Scientist: A tyrosine sits on one of the target's helices, with hydrophobic strand residues nearby. The target is a DUF4426 domain-containing protein from a Xanthomonadaceae bacterium, and the binder is a helical minibinder.

Target: MKTPALLLLVLLTACSGAEPPRAAVLSQPVDSQADFGDLRVHYNALPTLSLSEAVARQYGVDRDAGSAMLVVAVRRVAGGDELAAQAEVSAKVQDLQGAVQRVDFATVKTGDYSDHIGAFDISPRDTYRFEITVKSAGRTEVVKFQRDF

Starting binder: NKLERLDKYGISPFLLISLIAQLSPEGNDLFDEFLELVVDIFEEYEKKGKEPPSAEEVVEEFLKKHKISEKDREIKKEIYKKMYKEMLKQMKQ

Structure prediction before any mutation:
């Protein structure tokens, strides 16, 4: 809409070699992937109102202005391919005042892949720090990132 | 309900949410309709045993059908082409 070009510039270079990324106000590309050797963790968070009713219903998420969702996907990288990985996933979300929420994940399977989806409470124009703990094959890895809503 | 078929073609929650995150924060009415179109295309070409159409063919027809304003057209075109290409890549895995 008013900033579709902005969205294109934020998410990867895929939109082009045609235009450089814009300034920080444009929601600079945020990390949505963390690699730990052959373990790859994909993650993202967005307000539940960003989902259509059909998509929200598909994933058992209630659309509400006071909530956001977190999606986490754990994969194993082999030879340039992403393969399924067994993992236990937990997460906590902390606001700037120190209040902590733990995300209750539901697991959604796609073929052999498992993705983890859960909701948490947000206030508009607030900042949240995420800590995702992934346990897989005797390893424990932690992903930390921050989002404004 | 209509999007239950996404699993069949390897379209995971992370992929779908990642594609949604590339769109405007306000959401997009056409997103659901585009997803249904893509799944219908995948089912049709799977049944025929043929390669699905190119992203350019699919997206140009979709946007023309929906009379998107000239201003928004190029931006939406690039986003939807990327979405289709990612979904196609996933389906072929």
């Amino acid at each position: 809409m008013k900033t579709p070009a902005l969205l294109l510039l934020v998410l990867l270079t895929a939109c082009s070699g045609a235009e450089p990324p814009r300034a920080a106000v444009l929601s600079q590309p945020v990390d949505s992937q963390a690699d730990f050797g052959d373990l790859r963790v994909h993650y993202n968070a967005l307000p539940t109102l960003s989902l259509s009713e059909a998509v929200a219903r598909q994933y058992g998420v209630d659309r509400d202005a006071g909530s956001a969702m977190l999606v986490v996907a754990v994969r194993r990288v082999a030879g340039g391919d992403e393969l399924a990985a067994q993992a236990e996933v937990s997460a906590k979300v902390q606001d700037l005042q120190g209040a902590v929420q733990r995300v209750d994940f539901a697991t959604v399977k796609t073929g052999d892949y498992s993705d983890h989806i859960g909701a948490f409470d947000i206030s508009p124009r607030d900042t949240y720090r995420f800590e995702i703990t992934v346990k897989s094959a005797g390893r424990t890895e932690v992903v930390k990132f921050q989002r404004d809503f | 309900n209509k999007l239950e078929r996404l699993d069949k073609y390897g379209i995971s929650p992370f992929l779908l949410i990642s594609l949604i995150a590339q769109l405007s924060p306000e959401g997009n009415d056409l997103f659901d309709e585009f997803l249904e179109l893509v799944v219908d295309i995948f089912e049709e070409y799977e049944k025929k045993g043929k390669e699905p159409p190119s992203a350019e063919e699919v997206v140009e027809e979709f946007l023309k059908k929906h009379k998107i304003s000239e201003k928004d057209r190029e931006i939406k075109k690039e986003i939807y082409k990327k979405m289709y290409k990612e979904m196609l890549k996933q389906m072929k895995q």

Colleague: That tyrosine is the target's Y59, which the binder's second helix touches through P13, L16 and I17. Every structure and binding effect here comes from computation, not experiment.

Scientist: Each step is compared with the running best, initially the starting binder. Should I prioritize E4P/P13K?

Colleague: No, predicted binding falls sharply. Binder residue 4 loses its backbone hydrogen bond to the target's Q58. K13 gains one to target T110 but stops packing against I117, and the binder shifts. A long, charged side chain may suit this largely hydrophobic spot poorly, though either swap could be responsible.

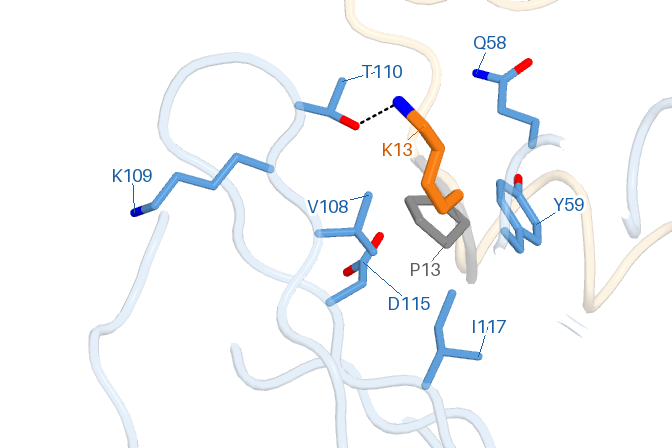
P13K near target Y59, V108, T110 and I117, with the old side chain gray, the new one orange and the target's residues blue. Throughout, dashed lines are the polar contacts of just the one model drawn; only those that persist from model to model count as bonds in the text.

Scientist: Is I17A/L23S likely to hurt the interaction?

Colleague: Yes, it is predicted to. The binder's I17 rests against target L46, Y59, M69 and V71, whereas alanine reaches only V71, probably leaving the patch underfilled. Binder residue 23 has no lasting target contact before or after.

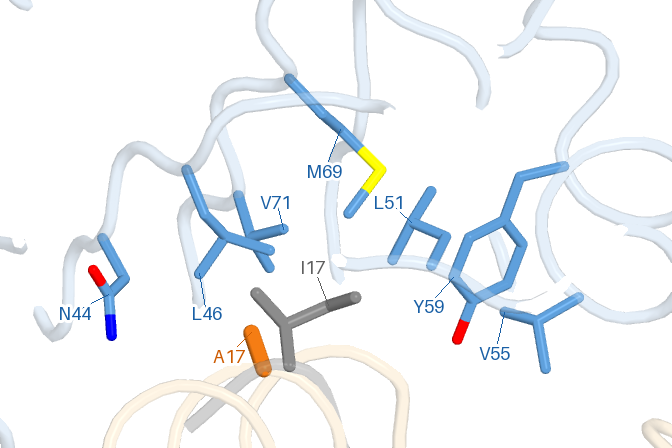
I17A among target L46, Y59, M69 and V71.

Scientist: After L23F/F31H, does the binder hold on more or less avidly?

Colleague: Less avidly, in the model. Binder residue 23 still lacks steady contact, and residue 31 loses a faint touch on target V55. The binder shifts and its E4 loses the bond to Q58. The swaps may disturb the binder's own packing, but the contacts explain little.

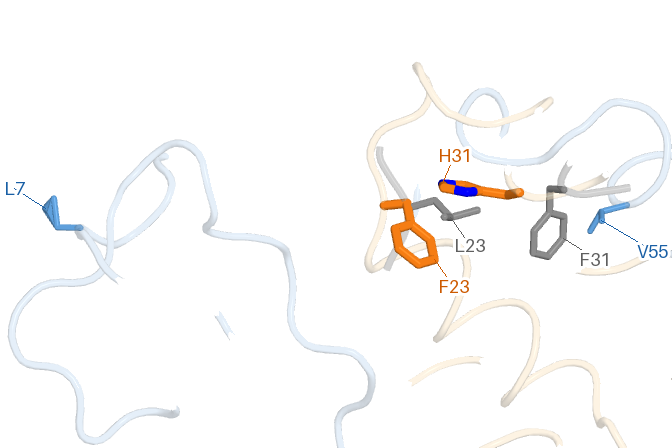
L23F/F31H with target L7 and V55.

Scientist: Is E78D worth prioritizing?

Colleague: Not particularly; predicted binding is about the same. The swap shortens an acidic side chain in the binder's fifth helix, and neither version steadily touches the target. The running best stays.

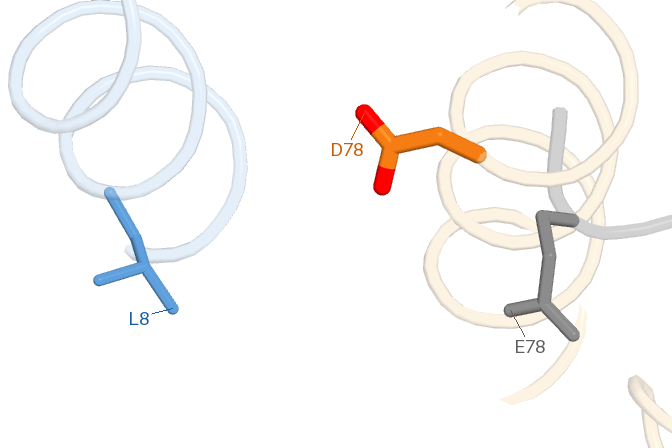
E78D with target L8.

Scientist: Would L23I hurt?

Colleague: No, the modelled interaction stays about the same. Neither hydrophobic side chain holds a target contact. Elsewhere, binder I75 and I79 pick up target V25 and L26, while the bond to Q58 goes. The starting binder remains the running best.

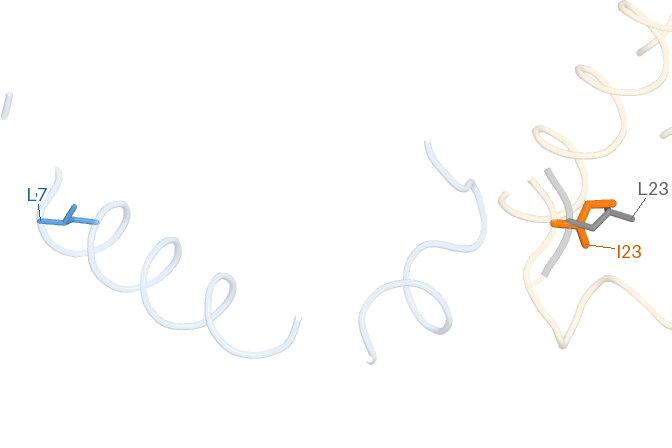
L23I with target L7.

Scientist: Is binding more or less avid with I11V/S18N?

Colleague: More avid, by prediction, so this becomes the running best. The binder's S18 only grazes target N44, but N18 hydrogen-bonds to it, plausibly because the longer amide reaches its polar partner. Binder loop residue 11 remains marginal, brushing target T110. The new bond is an attractive explanation, though neither swap appears alone.

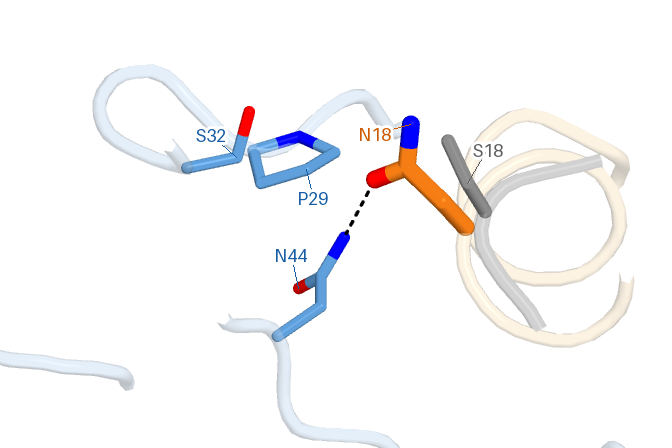
S18N beside target P29, S32 and N44.

Scientist: Should I put D7A/Y84L high on the list?

Colleague: Yes, predicted binding rises, and both swaps carry forward. In the binder's first helix, D7 merely skims target T110, while A7 nestles against T110 and Y113. A small, uncharged side chain may let the helix settle closer. The binder shifts, bringing its N1 and L3 onto target Q58, while its S12 loses a hydrogen bond to D115. Binder residue 84 has no steady target contact either way, but could contribute indirectly.

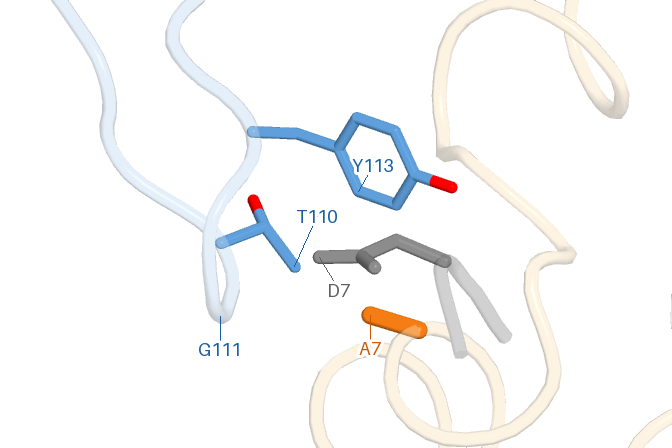
D7A near target T110, G111 and Y113, with the old binder laid onto the new pose.

Scientist: Does A7N/I17W risk harming the interaction?

Colleague: Yes, the predicted loss is large. Binder N7 hydrogen-bonds to target T110 and the K109 backbone but gives up Y113. W17 keeps the isoleucine's partners and adds target L51 and V71. Yet the binder shifts, and its N1 and L3 let go of Q58. The bulky ring may displace it; extra contacts need not mean a better fit.

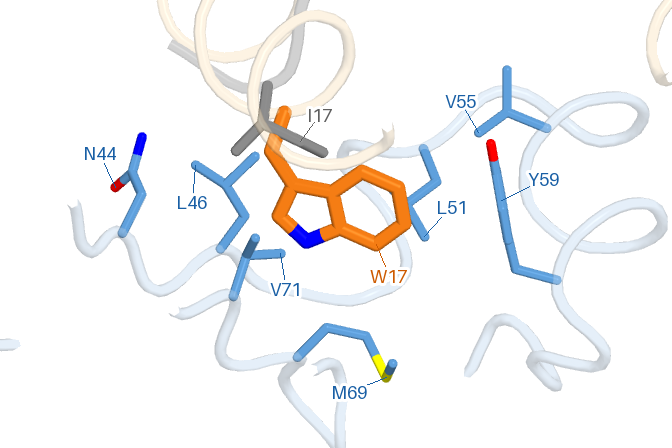
I17W among target L46, L51, V55, Y59, M69 and V71.

Scientist: Does N18R/A21T make the binder more or less avid?

Colleague: Much less, the model suggests. The binder's N18 hydrogen-bonds to target S32 and N44, whereas arginine only brushes N44, perhaps being too long for that spacing. T21 packs against target L46, which alanine hardly reaches, but binder P13 loses its contact with Y59.

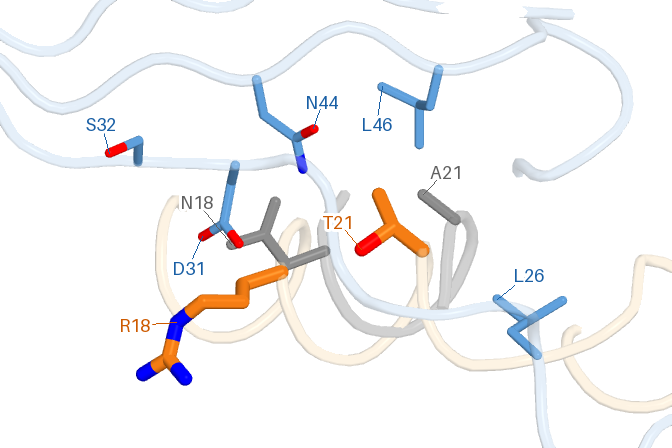
N18R/A21T near target S32, N44 and L46.

Scientist: Does S12I/I17Y deserve priority?

Colleague: No, predicted binding drops steeply. The model cannot place this binder with confidence, so there are no new contacts to read. The swaps enlarge the binder's loop serine, which lies against target Y113, and put a hydroxyl-bearing ring where I17 meets the hydrophobic patch. Crowding at either is possible.

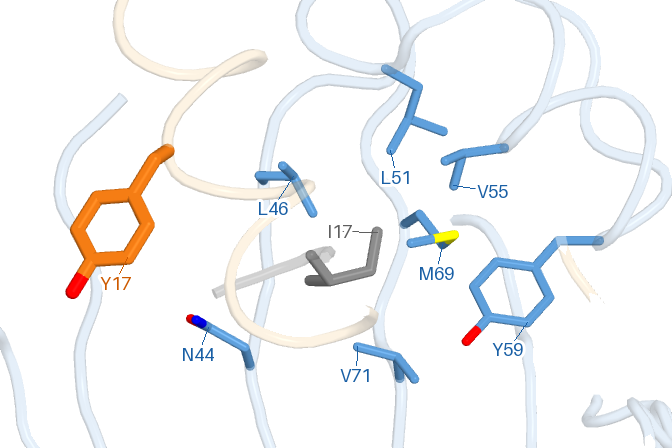
I17Y near target L46, V55, Y59 and M69, with the variant laid onto the earlier design's pose.

Scientist: Is N1T/P13W likely to do damage?

Colleague: Yes, a great deal, by prediction. Binder residue 1 loses its hydrogen bond to target Q58. P13 fits against target Y59, T110 and Y113; tryptophan keeps Y59 but spreads toward V71, V108, D115 and I117. The binder shifts, and its E4 loses T110 and G111. Together with the lysine variant, this suggests position 13 prefers something compact, though both come with another swap.

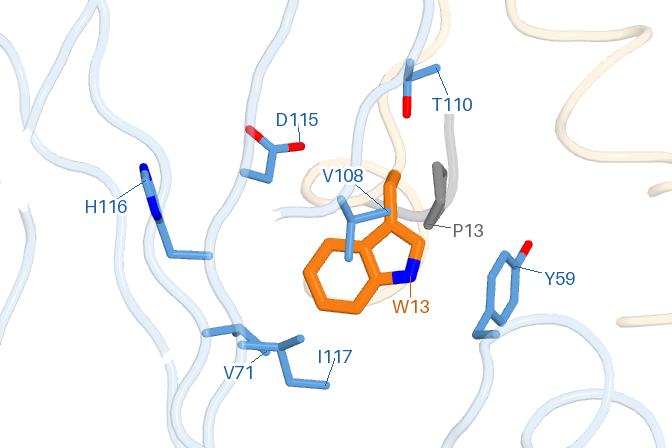
P13W among target Y59, V71, V108, T110, D115 and I117.

Scientist: More or less avid after S12L/D32N?

Colleague: Far less, as modelled. Binder L12 adds contact with target T110 while keeping Y113. In the binder's third helix, D32 hydrogen-bonds to target S52 and the backbone of E53 and A54, whereas asparagine barely reaches S52, and the binder shifts. The carboxylate probably suits the backbone NH groups at that helix's start, despite E53's nearby negative charge.

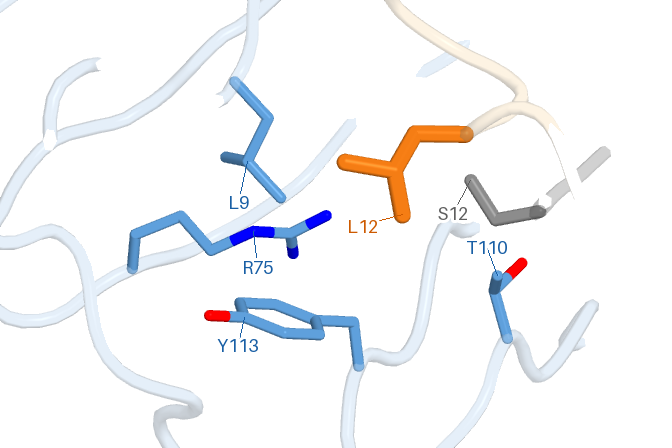
S12L beside target T110 and Y113.

Scientist: Should I favor S12T/D32S?

Colleague: No, predicted binding falls. Binder residue 12 trades target Y113 for T110. The binder's new S32 keeps the hydrogen bond to target S52 but not those to the backbone, and the pose moves. That again suggests aspartate is useful here, although the swap at 12 could share the cost.

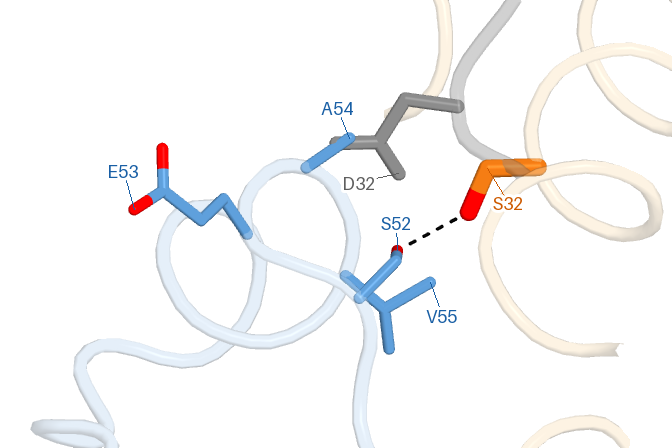
D32S beside target S52, E53 and A54.

Scientist: Would F14Y/I17K hurt the interaction?

Colleague: Yes, severely in the prediction, with no reliable placement for the binder. In the running best, F14 lies across target H42, Y43, N44 and V71, and I17 covers the neighboring hydrophobic patch. Burying an added hydroxyl or a charge there could be costly, but no new contacts are available to confirm it.

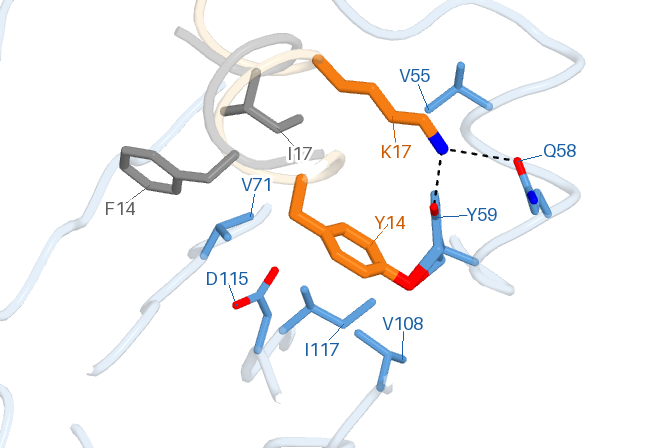
F14Y/I17K near target V55, Y59, V71 and I117.

Scientist: With N28E, is binding more or less avid?

Colleague: More avid, the model says, and the swap is kept. The binder's loop residue N28 grazes target S50, while glutamate has no steady target contact. Nearby, binder P25 gains a backbone hydrogen bond to S50. This lone swap earns the credit, perhaps by letting the loop settle differently.

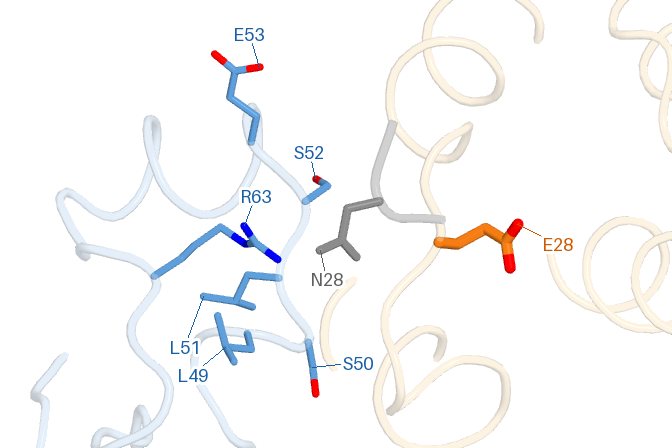
N28E near target L49, S50, S52 and R63.

Scientist: Which design is best overall?

Colleague: The one carrying D7A/I11V/S18N/N28E/Y84L. Its predicted binding is far better than the start's, and its modelled interface is confident.

Final binder: NKLERLAKYGVSPFLLINLIAQLSPEGEDLFDEFLELVVDIFEEYEKKGKEPPSAEEVVEEFLKKHKISEKDREIKKEIYKKMLKEMLKQMKQ

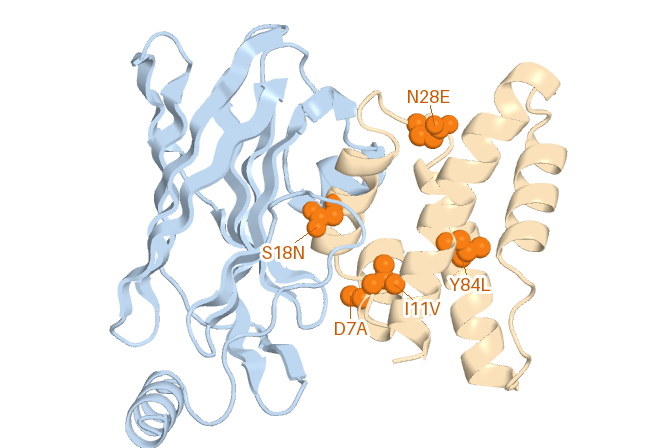
The whole final complex, with the target pale blue, the binder pale orange and side chains that differ from the start as orange spheres.

Scientist: So what does this target want from a binder?

Colleague: The predictions favor a snug hydrophobic center: binder I17 against target L46, Y59 and M69, F14 across the strands, compact P13 beside Y59, and I20 on L46. They favor small side chains at binder 7 and 12, next to target Y113. Around the edge, they favor well-placed hydrogen bonds: binder N18 to target N44, D32 to the S52 to A54 stretch, and N1 to Q58, with glutamate at 28 apparently helping indirectly.

They disfavor enlarging binder 12 or 13, shrinking, enlarging or charging 17, putting arginine at 18, and replacing D32. Most of these preferences rest on paired swaps, so each is an inference about its position.